# Side-chain changes in a minibinder against a CheW-like domain-containing protein

The surface that the binder covers on this CheW-like domain-containing protein is a largely hydrophobic patch of strands, bordered by loops that offer backbone groups and charged side chains.

Target sequence: MKKKSDKKELKQFLIFTVAGKKFAIELDYITEIGEYMEIMIVPRAKKYILGVINLRGIIVPVISLRKRFKLSEDKITKDTGLIYIKKDDVIYGIMVDKIEGIEKISNDKIGEVPKIFKENIDIAYFKGMFELNKQKIIVLKTDSIFE

Starting design, a 94-residue minibinder: NLEEAEKEAKNIINNPPQIYAIKEHAGGPETEEEKEIIKKVFEKAEKNERYKKILDLLKEKYVKDGEDSISFVVVAVVIEQFIKMVEKAEAEEQ

Structure prediction before any mutation:
């Protein structure tokens, strides 16, 4: 009987890589994941918006996390992935360097992000962090990515 | 297949929250290159009766009186995606 662990909410996270750093988003936000597909430029788009894609009749704006976090320029490779999330009944795409996998983590194992994590990434985007296989993984405030 | 493309176009048109999300994330200055892209998209749509009908529906639903240039950008983006869906379907029937 799993009496004790059933009272702690285990949450599933999608783990992915951006600019050599590992991040996580709660799976609850994610509607699907996919390979890179060509993105149509949107005139006048904000700098962190790559453009739009047509996801089976849904026109989805796509965000670059590299641009959002003011990191180095995007490079499209065979590993490049798209994470589709739902916020306020809208589907957005997030472009990442590589989708790593899904992990189950208890909320009580998610630690605080330091006040100063890295001066080139605003910690306002971070919800917490946890360690997996001796690697630190940053949990994102999913809603804050879209401001 | 044409029926599927038209069905998808109706789905796009009847998804205001998704369309307005695109508008919300566009608002920067427009380059001359972007103006030309938009112009060519509208020119292509005006030359085809099927695309013209979809374009008119999009304008009716998403472009309000007193012109909003960002609404025209959003319409151009959507009609271009519709055209690409149809062209892909036609190429696959070859």
């Amino acid at each position: 009987m799993k009496k004790k662990s059933d009272k702690k909410e285990l949450k599933q996270f999608l783990i992915f890589t951006v600019a050599g750093k590992k991040f996580a988003i709660e799976l609850d936000y994610i509607t699907e994941i996919g390979e890179y597909m060509e993105i149509m430029i949107v005139p006048r788009a904000k700098k962190y918006i790559l453009g739009v894609i047509n996801l089976r009749g849904i026109i989805v704006p796509v965000i670059s996390l590299r641009k959002r976090f003011k990191l180095s320029e995007d490079k499209i490779t065979k590993d490049t992935g798209l994470i589709y999330i739902k916020k306020d009944d809208v589907i957005y795409g997030i472009m990442v360097d590589k989708i790593e996998g899904i992990e189950k983590i208890s909320n009580d194992k998610i630690g605080e992000v330091p006040k100063i994590f890295k001066e080139n990434i605003d910690i306002a985007y971070f919800k917490g962090m946890f360690e997996l296989n001796k690697q630190k993984i940053i949990v994102l405030k999913t809603d804050s990515i879209f401001e | 297949n044409l029926e599927e493309a038209e069905k998808e176009a109706k789905n796009i048109i009847n998804n205001p929250p998704q369309i307005y999300a695109i508008k919300e994330h566009a608002g920067g200055p427009e380059t001359e290159e972007e103006k030309e892209i938009i112009k060519k998209v509208f020119e292509k749509a005006e030359k085809n009766e099927r695309y013209k009908k979809i374009l008119d529906l999009l304008k009716e639903k998403y472009v309000k009186d007193g012109e909003d240039s960002i609404s025209f950008v959003v319409v151009a983006v959507v009609i271009e995606q519709f055209i690409k869906m149809v062209e892909k379907a036609e190429a696959e029937e070859q």

Binder helix 2 lies across target V52, I59, V90 and Y92, helix 1 reaches target G57, and helices 3 and 5 meet the target loop running from M40 to K46. However plausible, all structures and binding effects described here are computed rather than measured. Each variant is made from, and compared with, the best design so far.

## 1. Q18V

Binder Q18, in helix 2, rests against target I58 and hydrogen-bonds to the backbone of I59 and I91. With Q18V, the binder is predicted to underperform the starting design by a wide margin. It can no longer be placed reliably, probably because valine's short, nonpolar side chain cannot supply those hydrogen bonds.

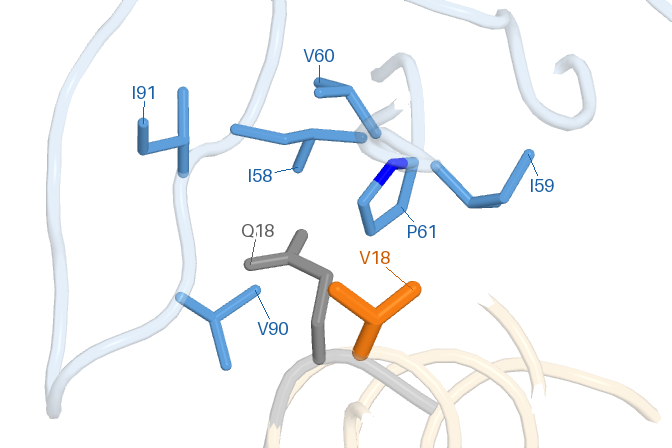
Q18V near target I58, I59 and I91, with the old side chain gray, the new one orange and target residues blue. Here and below, any dashes link polar atoms that lie close in one sampled model; the text follows the consensus of the predictions, so the two can differ.

## 2. N15D+I38R+V77H

Binder loop residue N15 grazes target I58, while I38 in helix 3 contacts P43 and V77 in helix 5 contacts M40. The variant sharply reduces predicted affinity, and its placement is uncertain. Polar replacements may suit these nonpolar partners poorly, although no single change can be blamed.

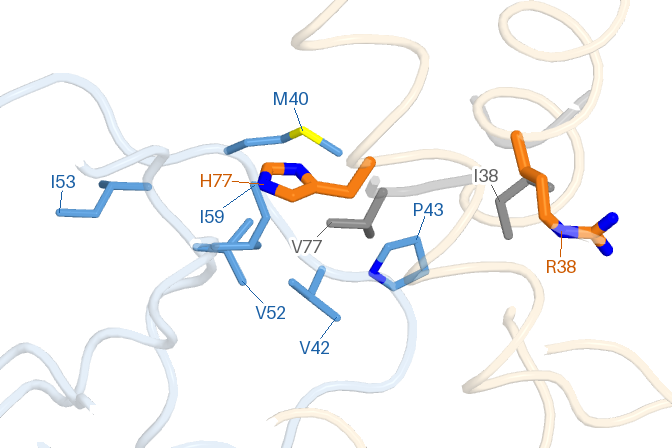
V77H and I38R laid onto the earlier design's pose, near target M40, V42 and P43.

## 3. I12K+E24Q+A76G

Binder I12, in helix 1, sits against target G57 and I59; E24 in helix 2 and A76 in helix 5 only brush K46 and M40, respectively. Computed affinity declines from the starting design. No dependable complex emerges, and a charge beside hydrophobic I59 is one possible cause.

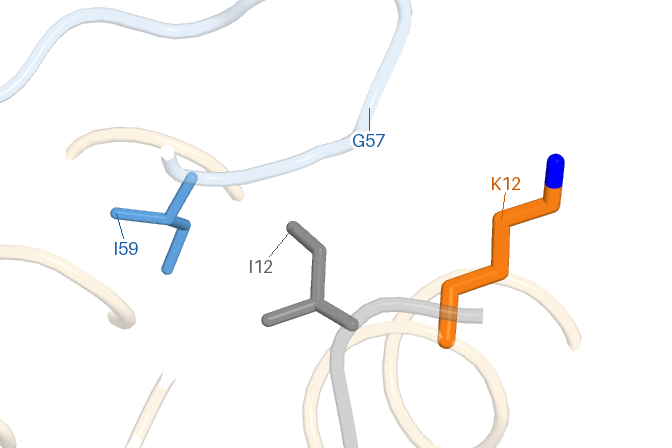
I12K beside target G57 and I59.

## 4. I12M

Here only binder I12, the neighbour of target G57 and I59, is replaced. The binder is predicted to outperform the starting design, and I12M is carried forward. M12 keeps the I59 contact, while binder Q18 gains target V90, I22 gains V42, and H25 forms a hydrogen bond to Y48. Flexible, unbranched methionine may let helix 2 settle more closely.

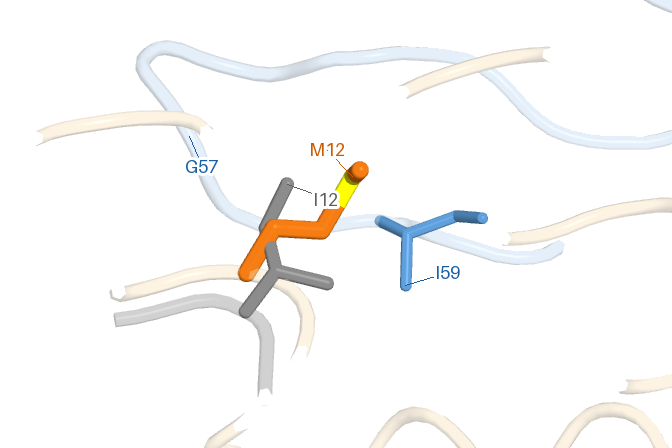
I12M beside target G57 and I59.

## 5. E24Q+G28Q+V73I

Binder E24 and loop residue G28 make backbone hydrogen bonds with target K46 and R44, respectively, and V73 in helix 5 touches P43. In the modelled complex, this variant lowers affinity. I73 retains P43, but Q24 merely skims Y92, Q28 skims P43, and the contacts gained with I12M disappear. Glutamine may reshape the binder's loop, though its effect is not isolated.

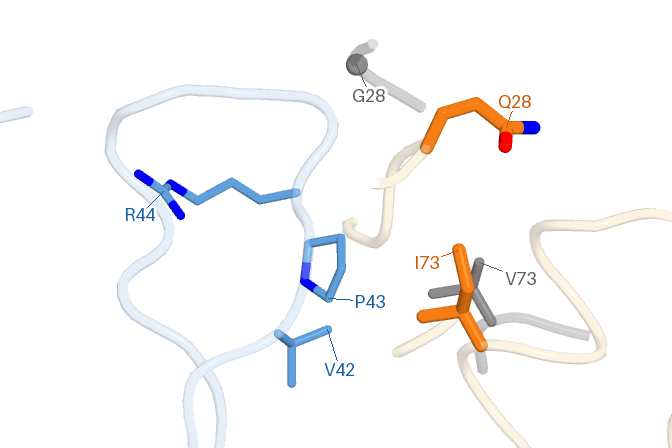
V73I and G28Q near target V42, P43 and R44.

## 6. I22V+V77I+E80K

Binder I22, in helix 2, contacts target V42, V52 and I59; in helix 5, V77 meets V42 and E80 grazes M40. Predicted affinity falls below the best design so far. I77 and K80 both engage M40, but V22 loses V42, and binder H25, G28 and I38 also lose contacts. Shortening a central hydrophobic side chain may outweigh the gains.

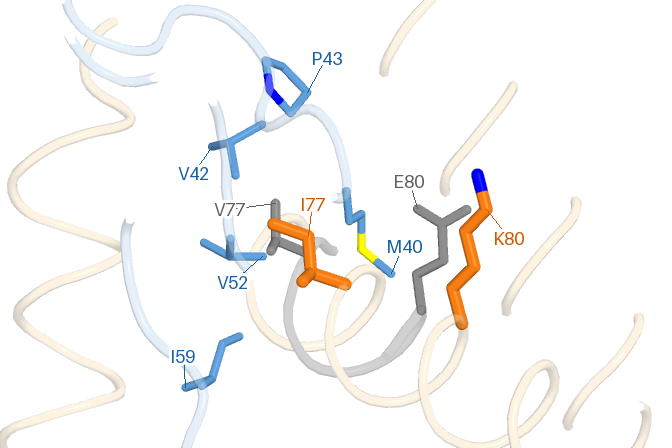
V77I and E80K near target M40 and V42.

## 7. N15D+I22W+Q81H

Binder N15 lightly touches target I58, I22 sits among V42, V52 and I59, and Q81 in helix 5 meets M40 and I59. The variant is expected to perform far below the best design so far. Its position on the target is unresolved; the two new rings may crowd the space around I59.

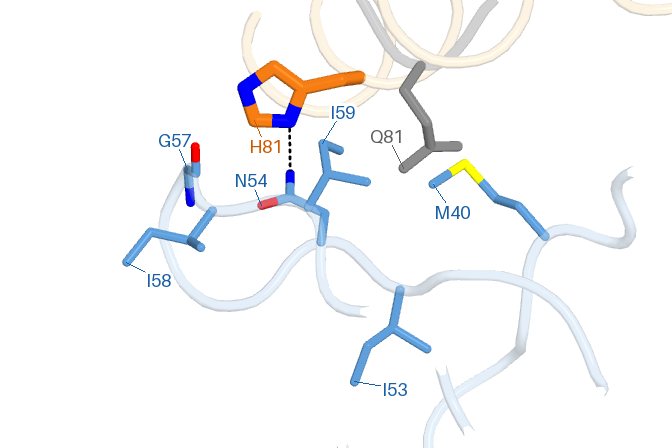
Q81H near target M40, N54 and I59.

## 8. P17A+A21M+I22V

Along binder helix 2, P17 brushes target D89 and V90, A21 rests on V90, and I22 contacts V42, V52 and I59. Together the changes greatly reduce modelled affinity. Without a reliable complex, contacts cannot explain the loss, though I22V has now appeared in two unfavourable combinations.

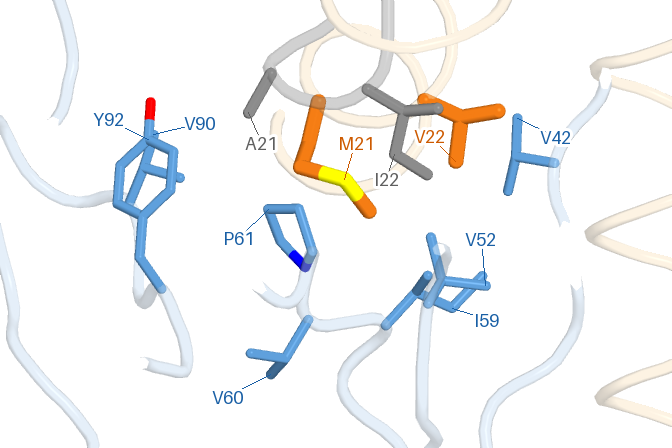
A21M and I22V near target V52, I59 and V90.

## 9. N15Y+G28R+E30K

In the binder's loops, N15 skims target I58, G28 makes backbone hydrogen bonds with R44, and E30 lies against that same arginine. The computed result is a steep decline in affinity. The binder finds no well-defined position, perhaps because two added positive charges repel R44.

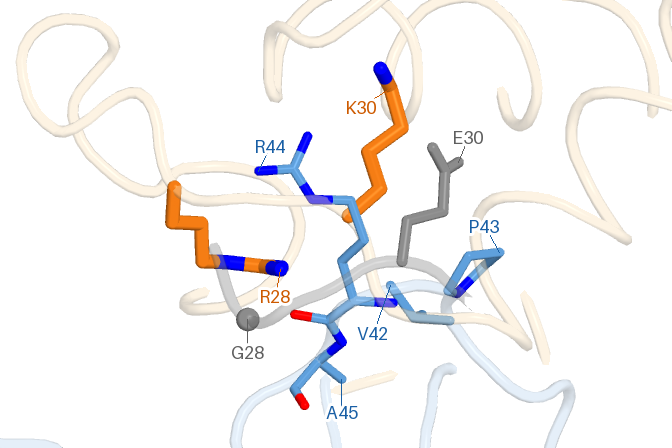
G28R and E30K laid onto the earlier design's pose, near target P43 and R44.

## 10. G28A+V77I+Q81M

Binder G28 hydrogen-bonds with target R44, V77 touches V42, and Q81 contacts M40 and I59. This binder is predicted to outperform the best design so far, and all three changes are kept. A28 has no lasting contact and I77 stays on V42, whereas M81 adds V52, I53 and N54. Binder I22 shifts from V42 to P61. Methionine's broader coverage of the strands is a plausible reason, but it is not tested alone.

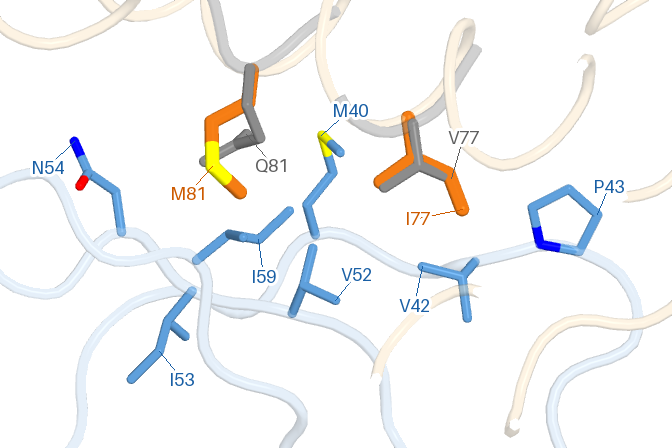
Q81M and V77I near target M40, V42, V52 and I59.

## 11. M12I

Binder M12 now contacts target N54, G57 and I59, and this change restores the original isoleucine. It strongly reduces predicted affinity. I12 retains G57 and I59 but misses N54, and binder K84 leaves target M40. Methionine's longer reach may matter in this setting.

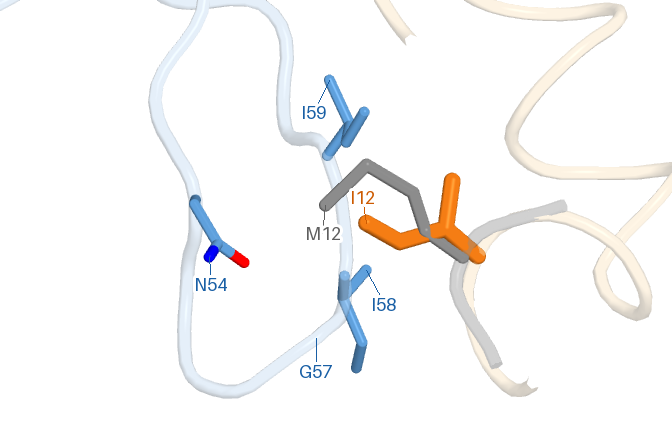
M12I near target N54, G57 and I59.

## 12. A21L

Binder A21 presents its methyl group to target V90. With leucine, computed affinity shows essentially no departure from the best design so far, and alanine stays. L21 reaches P61 and Y92 as well as V90, so additional contact need not bring an advantage.

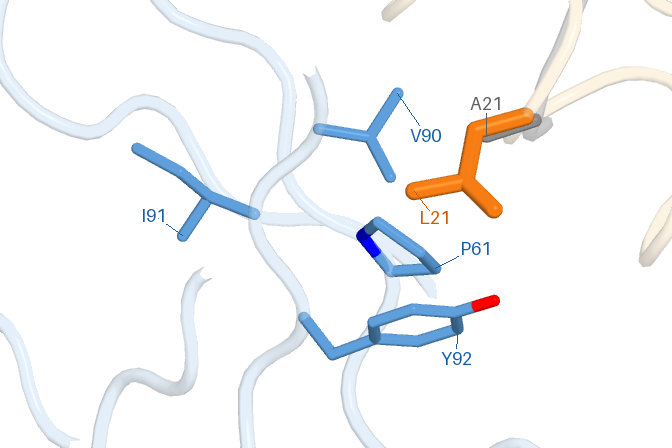
A21L near target P61, V90 and Y92.

## 13. A26I+D65N+E80K

In the binder's loops, A26 grazes target P43, R44 and A45, while D65 has no persistent partner on the target; helical E80 contacts M40. The variant is predicted to underperform the best design so far severely. I26 makes only glancing contact and K80 retains M40. Binder E30 gains a salt bridge with R44, while K84 loses M40. These shifts do not readily explain so large a loss.

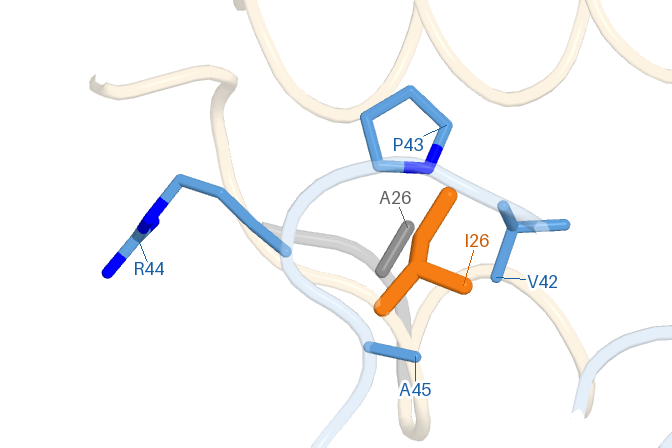
A26I beside target V42, P43, R44 and A45.

## 14. A26N+E34W+I77M

Binder A26 brushes target P43 to A45, E34 in helix 3 currently has no stable contact, and I77 meets V42. Modelled affinity is much reduced, and the binding geometry becomes uncertain. Bulky tryptophan may obstruct the target loop, but the other changes could also contribute.

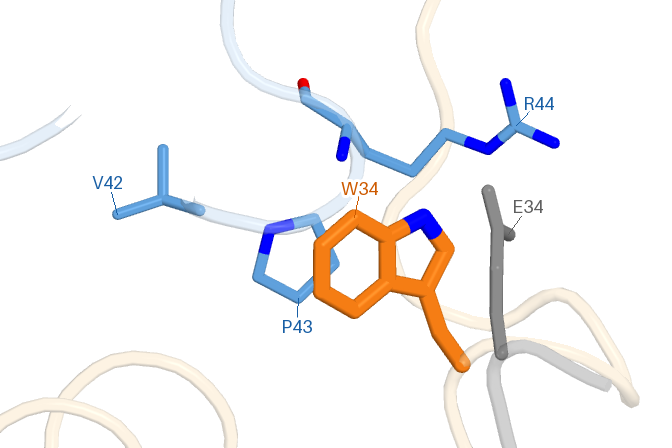
E34W laid onto the earlier design's pose, near target V42, P43 and R44.

## 15. A21K

Lysine replaces binder A21, which lies against target V90. The prediction is a large decline in affinity. K21 contacts V90 and Y92, binder H25 and V78 gain P61 and I59, and K84 loses M40. Since leucine is tolerated here, charge in a hydrophobic setting is a likelier cause than size.

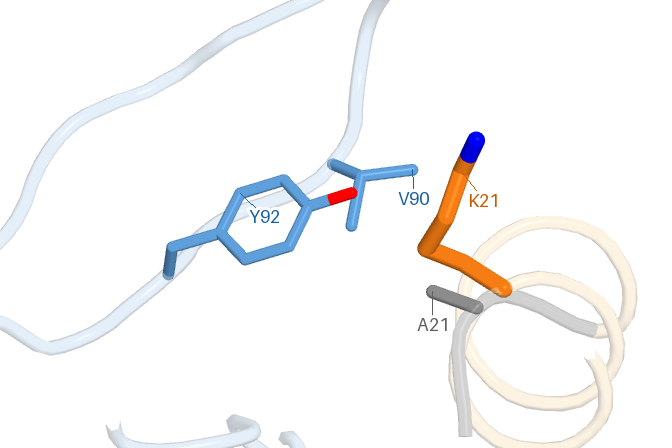
A21K beside target V90 and Y92.

## 16. P17K+A26I+E80K

Binder P17 skims target V90, A26 skims P43 to A45, and E80 rests against M40. The binder is expected to outperform the best design so far, and all three changes are carried forward. K17 forms a salt bridge with target D89, I26 remains in light contact with the loop, and K80 keeps M40. Binder N11 now touches G57, and M12 and A28 gain backbone hydrogen bonds with G57 and R44. Variant 13 shares A26I+E80K, which suggests the salt bridge helps, although the absence of D65N may also matter.

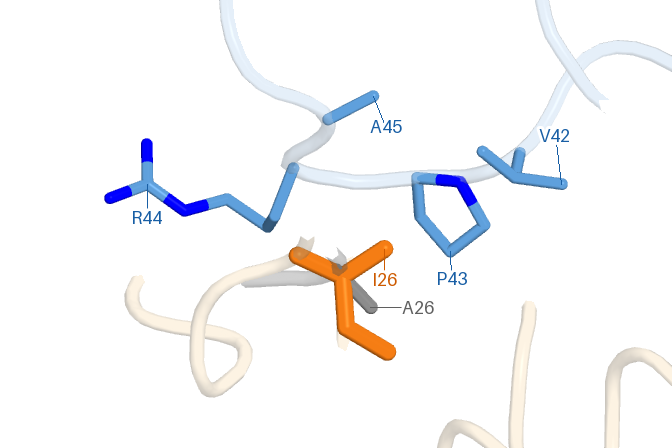
A26I beside target V42, P43, R44 and A45.

## 17. Q18N+A21L+I77V

Binder Q18 hydrogen-bonds to the backbone of target I59 and I91, A21 touches V90, and I77 covers M40, V42 and P43. The combination markedly weakens predicted binding and leaves no trustworthy placement. As A21L was neutral earlier, suspicion falls on the shortened side chains, particularly an asparagine that may not reach the target backbone.

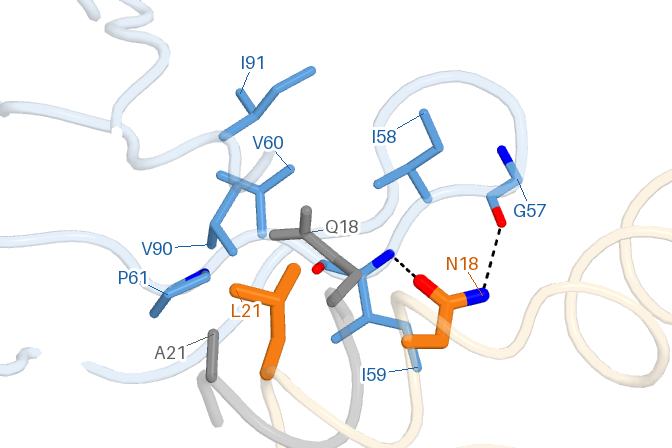
Q18N and A21L near target I59, V90 and I91.

## 18. M12I

Binder M12 contacts target N54, G57 and I59 and now shares a backbone hydrogen bond with G57. With isoleucine, computed affinity is about level with the best design so far, and methionine stays. I12 keeps the hydrogen bond and exchanges N54 for I58. That backbone link may make the side chain less decisive than in variant 11.

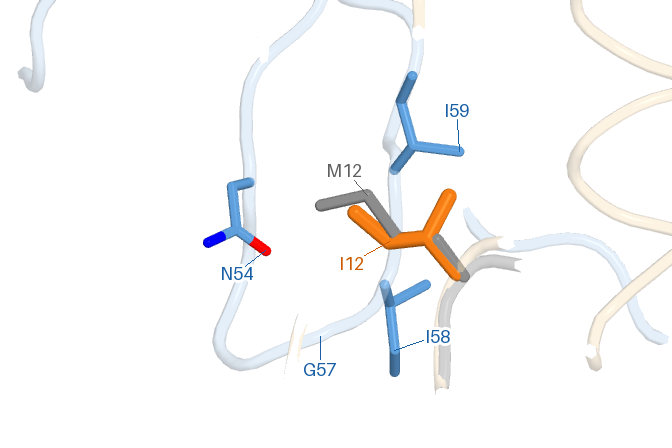
M12I near target N54, G57, I58 and I59.

## The resulting design and the target's preferences

The best design overall is variant 16, which carries I12M+P17K+A26I+G28A+V77I+E80K+Q81M. It is predicted to bind far better than the starting design, with a confidently modelled interface.

Final sequence: NLEEAEKEAKNMINNPKQIYAIKEHIGAPETEEEKEIIKKVFEKAEKNERYKKILDLLKEKYVKDGEDSISFVVVAIVIKMFIKMVEKAEAEEQ

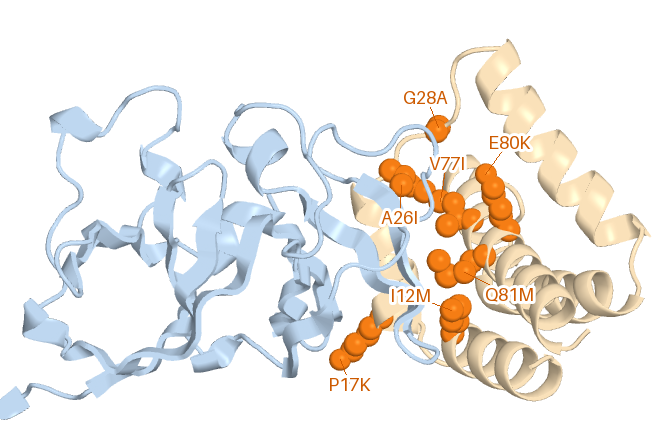
The whole final complex, with the target pale blue, the binder pale orange and side chains that differ from the start as orange spheres.

The predictions favour a hydrophobic binder face anchored by glutamine at position 18, whose length and amide suit the backbone of target I59 and I91. Around it, binder I22 and M81 cover the strands near V52 and I59, and I77 covers M40, V42 and P43, although the evidence for these three comes from combined changes. Binder position 12 favours methionine, with isoleucine its equal only in the final setting. Position 21 accepts alanine or leucine.

At the rim, the favoured design pairs opposite charges, binder K17 with target D89 and binder E30 and E34 with target R44, and makes backbone hydrogen bonds with target R44, K46 and G57. The predictions argue against valine at binder position 18 and lysine at 21. Less certainly, they disfavour asparagine at 18, shrinking or greatly enlarging residue 22, and positive charges facing target R44.